The patch that this nanobody covered on its target, a DUF3325 domain-containing protein from Acetobacteraceae, was made of two helix ends and the loops running out of them. One loop offered an aspartate followed by small or greasy residues, and the other a glycine and a proline among positively charged side chains. All the structures and binding effects described here were inferred by computation, and none was observed in an experiment.

The target sequence: MSAFFLSALLLSVSAYIHTLSQDPAMRPANPIADQFWRGLSYLCLAGWVLIILRGFYDRHWADGLAALLGSFAVNWWFGHRGPKRTWPGISMLFGVVGLGLATYSFLYE

The starting nanobody: QVQLVESGGGLVQPGRSLRLSCAASGYDISYALMAWYRQAPGKQRELVASILSDDTAAYADSVKGRFTISRDNGKNTVYLQMNSLKPEDTAVYYCNVKLGGYWGQGTQVTVSS

Modelled complex:
């Protein structure tokens, strides 16, 4: 799986989970972690948009479509698993790894 | 079709307890983020308590220590145990599936001497 495609999926999941952060049960207890997660999630959403746009305009359009559909599919899968207290941590991990993979894809793919 | 039916509301004296129930049909609550909201006359609806699929719960500051949210997945039902009720708790209480946007009809809770 290419860094382009994997980054799209990870950034999508990271941003999706953060949309649940409005519920207090989904927020980290540490205020510094909460602020980091919010800032990271904005970057993940922006990064995801840029990766998708790169797929449609700078790569083959099928790559962009596949990343977009894959993003919806993985978010759908997470939604069916039900939200858990581990999800903020997963979102932060996926966001950091996803941004790294997106940067790699932009520089070397 | 998804239905949420609240019950257990009523008129009680301050300091007493009530247990609200929210029976769901057409939807499996086992994997849902469930919540209780309340709306007092002339005020905006506010979150009272929420519960994740792993039973992790969070509460509004005004009800912490007095209210407890729980679920029974076998009965597909969410509960709100309300202890040490105050007149300020008077409101219509609603059950909600957060991500699905499904709401119950509400049950009136009135705390008055």
């Amino acid at each position: 799986m290419s860094a382009f495609f994997l980054s799209a999926l990870l950034l999508s999941v990271s941003a999706y989970i953060h949309t649940l952060s409005q519920d207090p049960a989904m927020r980290p207890a540490n205020p510094i972690a909460d602020q980091f997660w919010r800032g990271l999630s904005y970057l993940c959403l922006a990064g995801w948009v840029l990766i998708i746009l790169r797929g449609f305009y700078d790569r083959h359009w099928a790559d962009g479509l596949a990343a977009l559909l894959g993003s919806f599919a993985v978010n759908w899968w997470f939604g069916h698993r039900g939200p858990k207290r581990t999800w903020p941590g997963i979102s932060m991990l996926f966001g950091v790894v996803g941004l790294g993979l997106a940067t790699y894809s932009f520089l070397y793919e | 079709q998804v239905q949420l039916v609240e019950s257990g509301g009523g008129l009680v004296q301050p300091g007493r307890s009530l247990r609200l129930s929210c029976a769901a049909s057409g939807y499996d609550i086992s994997y849902a983020l469930m919540a209780w909201y309340r709306q007092a006359p002339g005020k905006q609806r506010e979150l009272v308590a929420s519960i994740l699929s792993d039973d992790t719960a969070a509460y509004a500051d005004s009800v912490k220590g007095r209210f407890t949210i729980s679920r029974d997945n076998g009965k597909n039902t969410v509960y709100l145990q309300m202890n040490s009720l105050k007149p300020e708790d008077t409101a219509v209480y609603y059950c909600n599936v957060k991500l699905g946007g499904y709401w119950g009809q509400g049950t009136q809770v009135t705390v008055s001497s």

Residues are numbered sequentially along each chain, without an antibody numbering scheme. The nanobody's CDR2 reached across both target loops, D23 to M26 and G82 to R85, with CDR1 and CDR3 alongside and framework residue L47 resting on the target's P24. A script chose the mutations, which were always in the binder, and each mutant was compared with the running best, initially the starting nanobody.

The first mutant combined Y31->Q in CDR1 with D54->W in CDR2. Y31 had rested against the target's R81, while D54 lay against K84 and hydrogen-bonded to the backbone of R85. With these mutations, predicted binding weakened sharply, and the mutant could not be placed reliably on the target. Trading a small acid for a bulky ring may have been costly beside such a positive loop, though Q31 could share the blame.

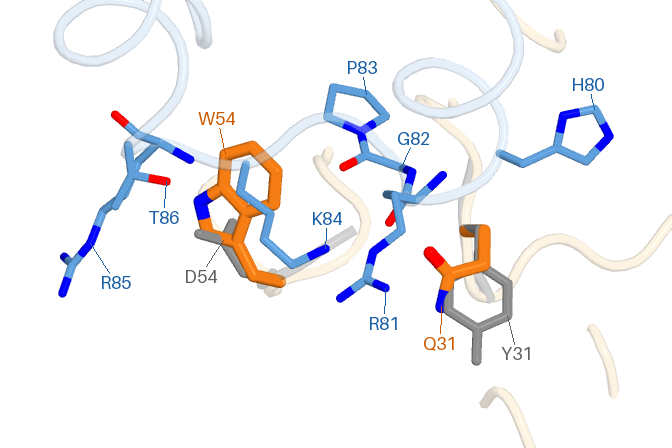
Y31->Q and D54->W overlaid on the earlier pose near target residues R81, K84 and R85, with old side chains gray, new ones orange and the target blue. Dashes in these pictures mark polar contacts in a single prediction; the description keeps to bonds found in a majority of the models.

Next came Y31->D and S53->M. The tyrosine had leaned on R81, and S53, in CDR2, had touched the target's G82 and hydrogen-bonded to the backbone of P83, partly through its own backbone. With this pair, the binder likely ranked far below the running best. No trustworthy pose emerged. An acid near R81 sounded attractive, but methionine had no hydroxyl to offer the target's backbone and may not have fitted.

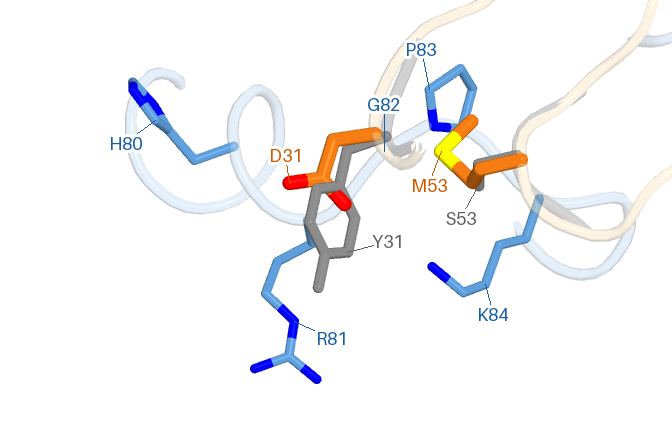
Y31->D and S53->M overlaid on the earlier pose, near target residues R81, G82 and P83.

S50->E and L52->A both fell in CDR2. S50 had hydrogen-bonded to the target's D23, and L52 had nestled among A25, M26, P83, K84 and R85. Following these mutations, the modelled complex showed badly impaired binding, with no dependable arrangement of the chains. Glutamate probably put like charges together at D23, and alanine would have left a gap between the target's loops.

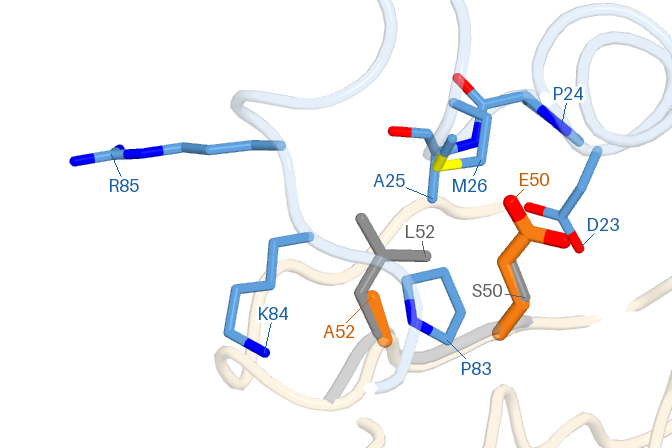
S50->E and L52->A overlaid on the earlier pose, with target residues D23 to M26 and P83 to R85.

Y31->H and D54->G replaced the ring beside R81 and the acid beside K84 and R85. With both applied, binding was presumably much reduced, and the binder's position became uncertain. Glycine gave up the negative charge and could have loosened CDR2, although its effect could not be separated from the histidine's.

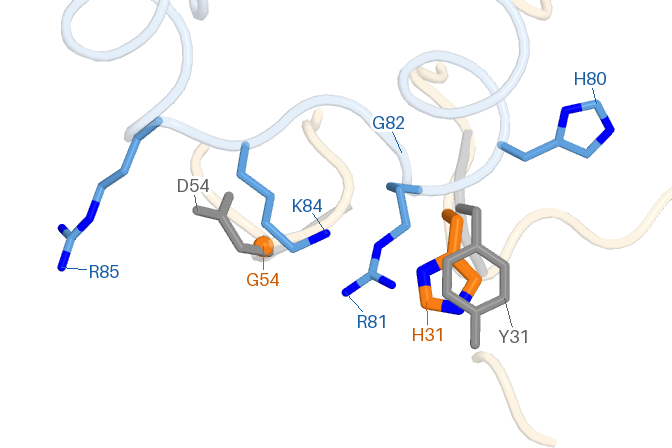
Y31->H and D54->G overlaid on the earlier pose, near target residues R81, K84 and R85.

L33->Q and L99->I altered a CDR1 leucine that touched the target's D23 and a CDR3 leucine that touched its L20. Against the running best, the pair was predicted to leave a far poorer binder. With no convincing pose to inspect, I could only suspect that position 33 preferred a nonpolar side chain, or that isoleucine branched too close to the backbone for position 99.

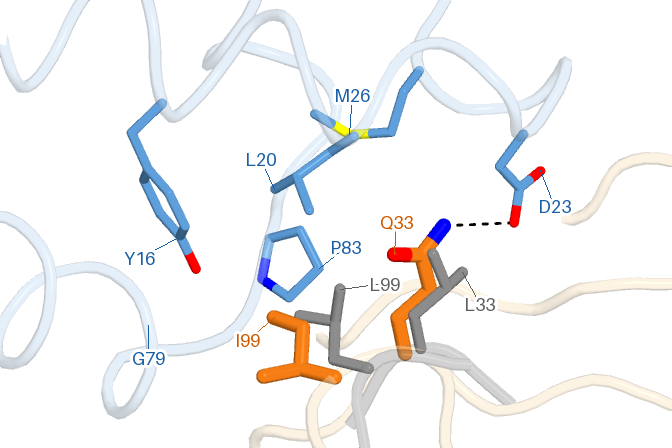
L33->Q and L99->I, with target residues including L20 and D23.

Y31->W and L52->W put tryptophan in place of both the tyrosine on R81 and the leucine between the target's loops. With these, computed binding fell steeply, and no clear docking was found. The space that held L52 may have been too tight for a double ring.

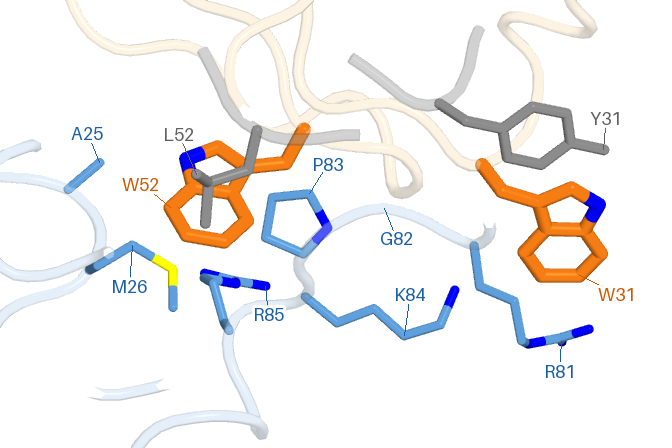
Y31->W and L52->W, with target residues A25, M26 and R81 to R85.

Y31->H returned, this time with A58->V in CDR2. Y31 had contacted R81, and A58 had sat against the target's P24 and A25. With this combination, the binder likely ranked below the running best. The pose was again unreliable, but the drop was smaller than when H31 came with G54, suggesting that valine at 58 was the milder partner. It may still have crowded P24.

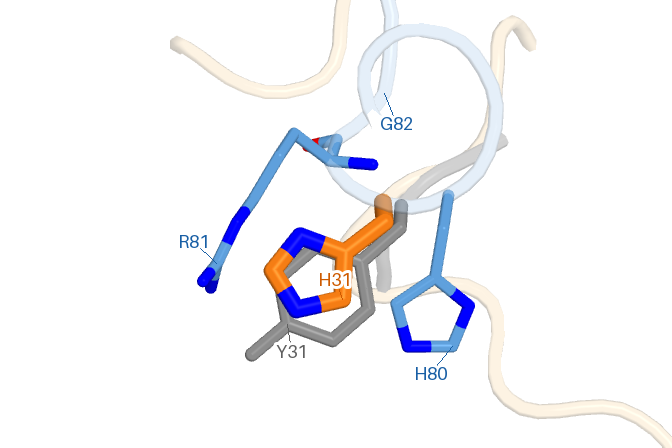
Y31->H beside target residues H80, R81 and G82.

D54->N and L99->P changed the acid next to K84 and R85 and the leucine on L20. Following these mutations, the complex was predicted to bind much less well, and its geometry was left unresolved. Asparagine kept the aspartate's shape without its charge, which might have mattered, but proline could just as well have distorted CDR3.

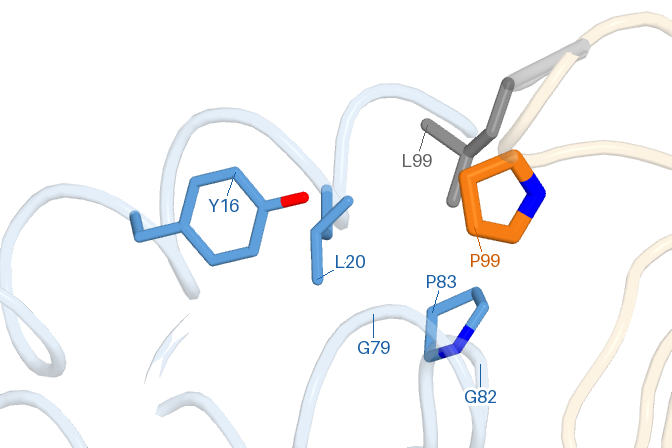
L99->P, with target residues including Y16, L20 and P83.

L33->V and S50->R both concerned the target's D23, which L33 had touched and S50 had hydrogen-bonded. With them applied, binding was presumably greatly reduced. No credible pose supported the salt bridge one might have hoped for. Arginine was perhaps too long for a site occupied by serine, and valine too short to reach D23.

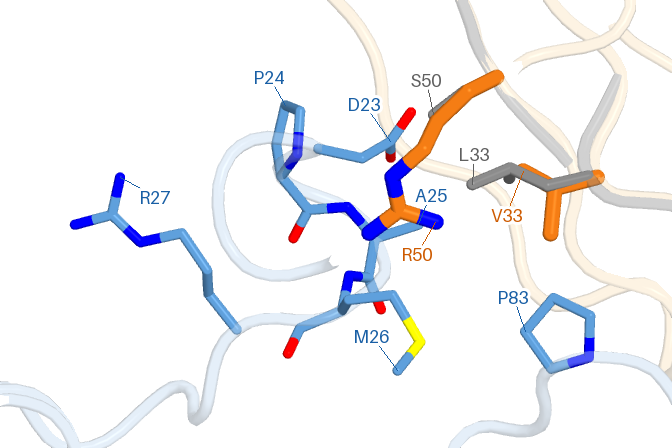
L33->V and S50->R overlaid on the earlier pose, near target residues D23 to R27 and P83.

L52->T and L99->G shrank the leucine between the loops and the one on L20. Against the running best, they were predicted to make a much poorer binder, one without a settled position on the target. Both removed hydrophobic surface, a plausible reason for the loss.

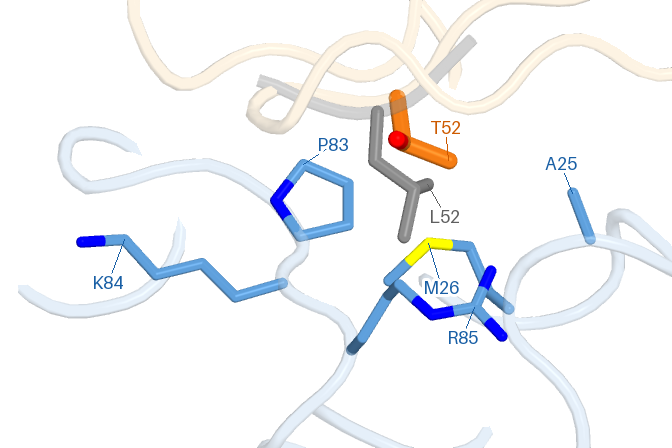
L52->T among target residues A25, M26 and P83 to R85.

L52->K came with T56->Q, also in CDR2. L52 had bridged the loops, and T56 had rested on the target's R85. With this pair, predicted binding weakened greatly, and the complex could not be modelled with confidence. Lysine would have brought a positive charge into a largely greasy space bordered by K84 and R85. The glutamine's part was unclear.

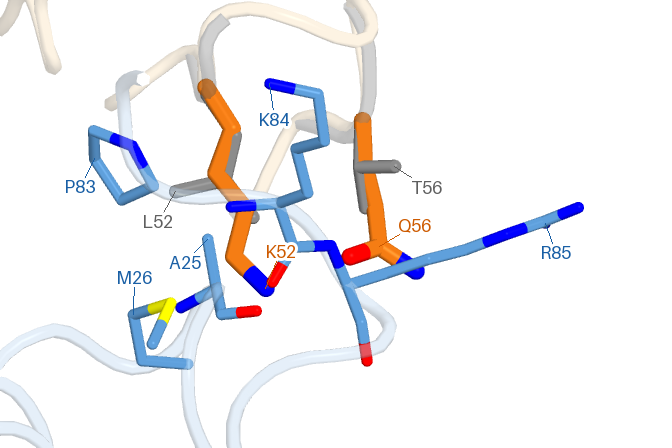
L52->K and T56->Q overlaid on the earlier pose, with target residues A25, M26 and P83 to R85.

L33->W and S53->D replaced the leucine on D23 and the serine bonded to the backbone of P83. With these, the binder likely ranked below the running best, though by less than most earlier mutants. Its placement remained doubtful. Tryptophan may have been too large, and a charged aspartate could not donate a side-chain hydrogen bond as serine could.

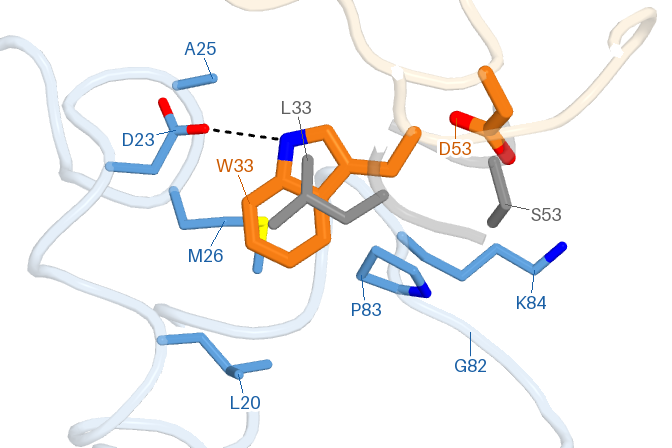
L33->W and S53->D, with target residues including D23, G82 and P83.

Y31->I was paired with K98->H in CDR3. Y31 had lain against R81, and K98 had pressed on the target's D23 and formed a salt bridge with it. Following these mutations, the modelled complex showed improved binding, and this mutant became the running best. I31 now touched the target's H80, while H98 only grazed Q22. In this model S53 also hydrogen-bonded to the backbone of G82, and L52 no longer touched R85. The salt bridge was evidently dispensable in this combination. A small resettling of the binder may have helped, but neither mutation could be credited alone.

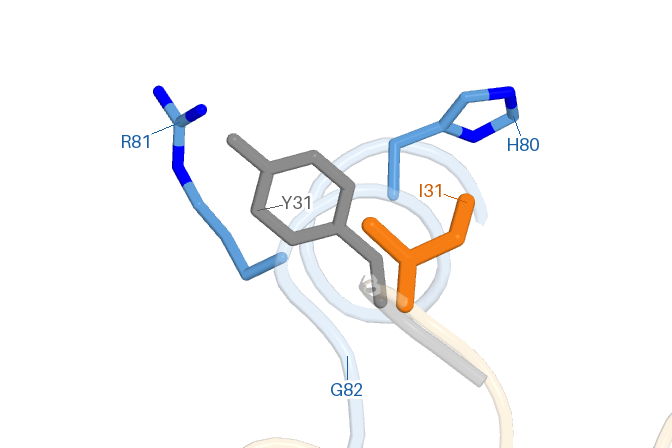
Y31->I beside target residues H80, R81 and G82.

On that background, S50->G and L52->V trimmed the serine bonded to D23 and the leucine touching A25, M26, P83 and K84. With both applied, binding was presumably far weaker, and no reliable pose was found. Glycine could not supply the hydroxyl, and valine probably fell short of spanning the loops.

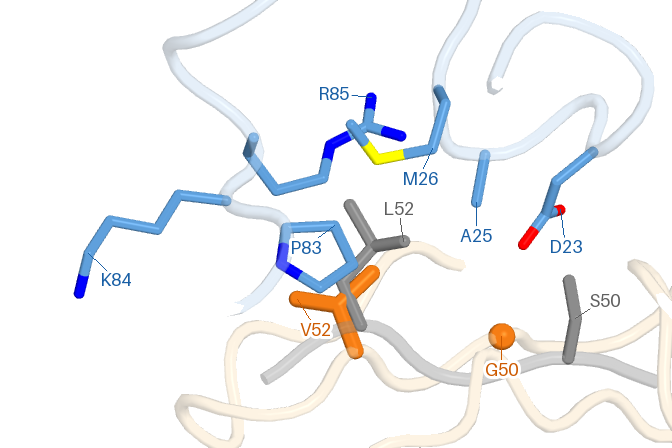
S50->G and L52->V, with target residues D23, A25, M26 and P83 to R85.

I31->M and L99->M put methionines in place of the side chains on H80 and L20. Against the running best, they were predicted to leave a poorer binder. M31 touched R81, as the original tyrosine had, and M99 stayed on L20, but S53 lost its hydrogen bond to the backbone of G82. The longer, more flexible side chains may have shifted the binder enough to disturb CDR2.

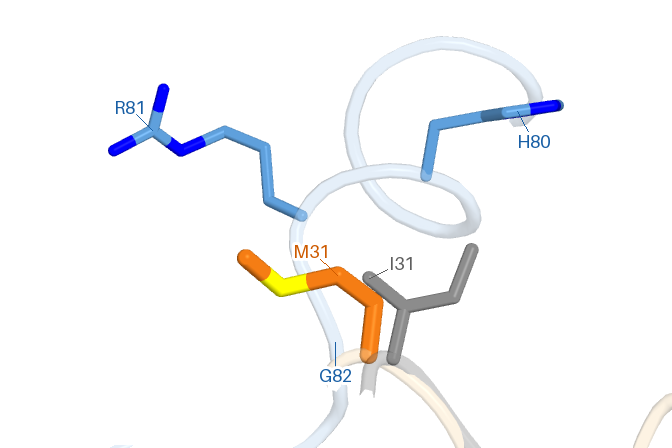
I31->M beside target residues H80, R81 and G82.

S53->T and T56->L changed the serine bonded to the backbones of G82 and P83 and the threonine on R85. With these mutations, computed binding dropped sharply, leaving no well-defined pose. Threonine kept a hydroxyl, so either its extra methyl was unwelcome so close to the target's backbone, or leucine suited R85 poorly, or both.

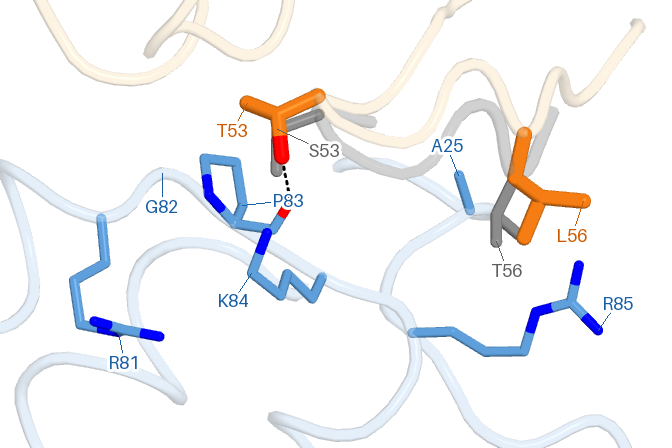
S53->T and T56->L, with target residues including G82, P83 and R85.

L33->I was combined with A57->T in CDR2. L33 had touched D23, and A57 had only brushed the target's A25. With this pair, the binder likely ranked above the running best, and it took over that role. I33 kept the contact with D23 and also reached P83, which L52 stopped touching, while T57 remained at the fringe of A25. Isoleucine's shape may have fitted better between the loops, though an indirect benefit from T57 could not be excluded.

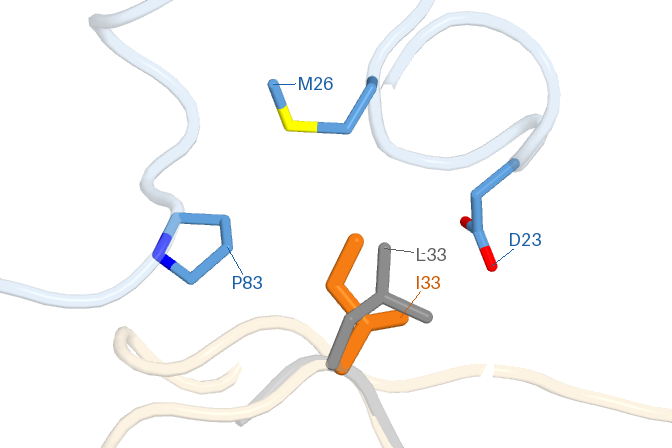
L33->I with target residues D23, M26 and P83.

L52->F and T56->Q were then made in the new running best, where L52 touched A25, M26 and K84, and T56 touched R85. Following these mutations, the predicted complex showed severely impaired binding and no believable pose. Phenylalanine was hydrophobic, but its flat ring may not have fitted the leucine's space. Q56 had appeared in an earlier large loss too, so it was also a suspect.

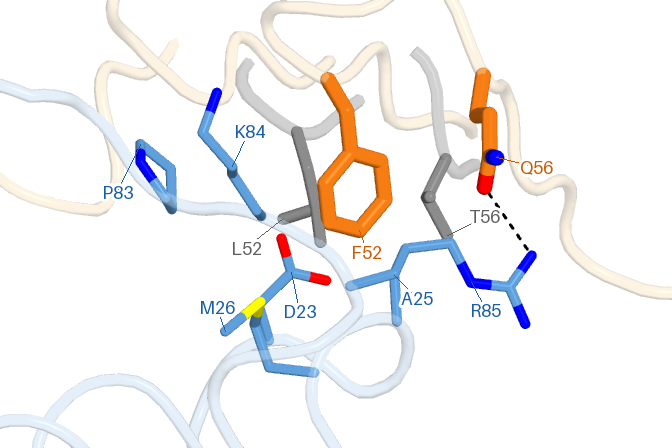
L52->F and T56->Q, with target residues including A25, M26, K84 and R85.

S53->Y and A58->F put aromatic rings in place of the serine on G82 and P83 and the alanine on P24 and A25. With them applied, binding was presumably much reduced, and the binder could not be positioned with any certainty. Both sites seemed to lie too close to the target to take a ring.

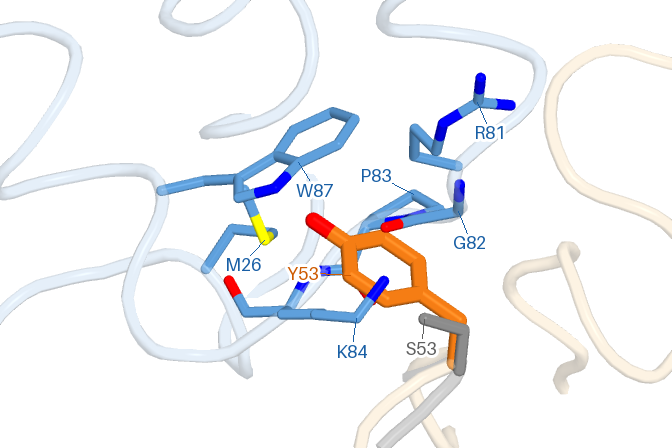
S53->Y overlaid on the earlier pose, with target residues including G82, P83 and W87.

The best design overall carried Y31->I, L33->I, A57->T and K98->H. It was predicted to bind far better than the starting nanobody, although its modelled interface was only moderately confident. In that model H98 lay against the target's D23 and hydrogen-bonded to it, L99 touched Q22 as well as L20, and I31 was no longer among the main contacts.

The final sequence: QVQLVESGGGLVQPGRSLRLSCAASGYDISIAIMAWYRQAPGKQRELVASILSDDTTAYADSVKGRFTISRDNGKNTVYLQMNSLKPEDTAVYYCNVHLGGYWGQGTQVTVSS

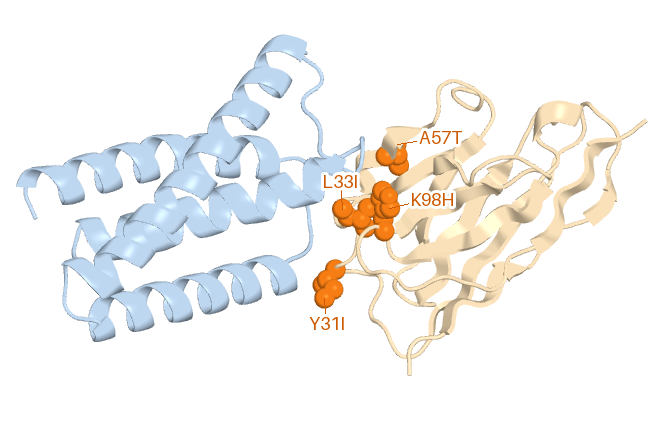
The whole final complex, with the target pale blue, the binder pale orange and the side chains that differ from the start shown as orange spheres.

For this target, the predictions favored a closely fitted CDR2. That meant leucine at binder position 52 against the target's A25, M26 and K84, serine at 50 bonded to D23, and serine at 53 bonded to the backbones of G82 and P83. It also meant aspartate at 54 and threonine at 56 beside the positive K84 and R85, and a small alanine at 58 that shared P24 with framework L47. Around that core, they favored medium-sized hydrophobic side chains, with isoleucine at 33 on D23 and P83 and leucine at 99 on L20. Histidine at 98 served as a hydrogen-bonding partner for D23, and it arrived together with isoleucine at 31, just as threonine at 57 arrived with I33.

The changes to avoid, as far as the predictions went, were resizing or charging position 52, replacing either serine, removing the acid at 54, and adding bulk at 56 or 58. Because every mutant carried two mutations, these were patterns across pairs, and no single substitution was tested alone. The predicted gains came from modest reshaping around an intact set of CDR2 contact residues.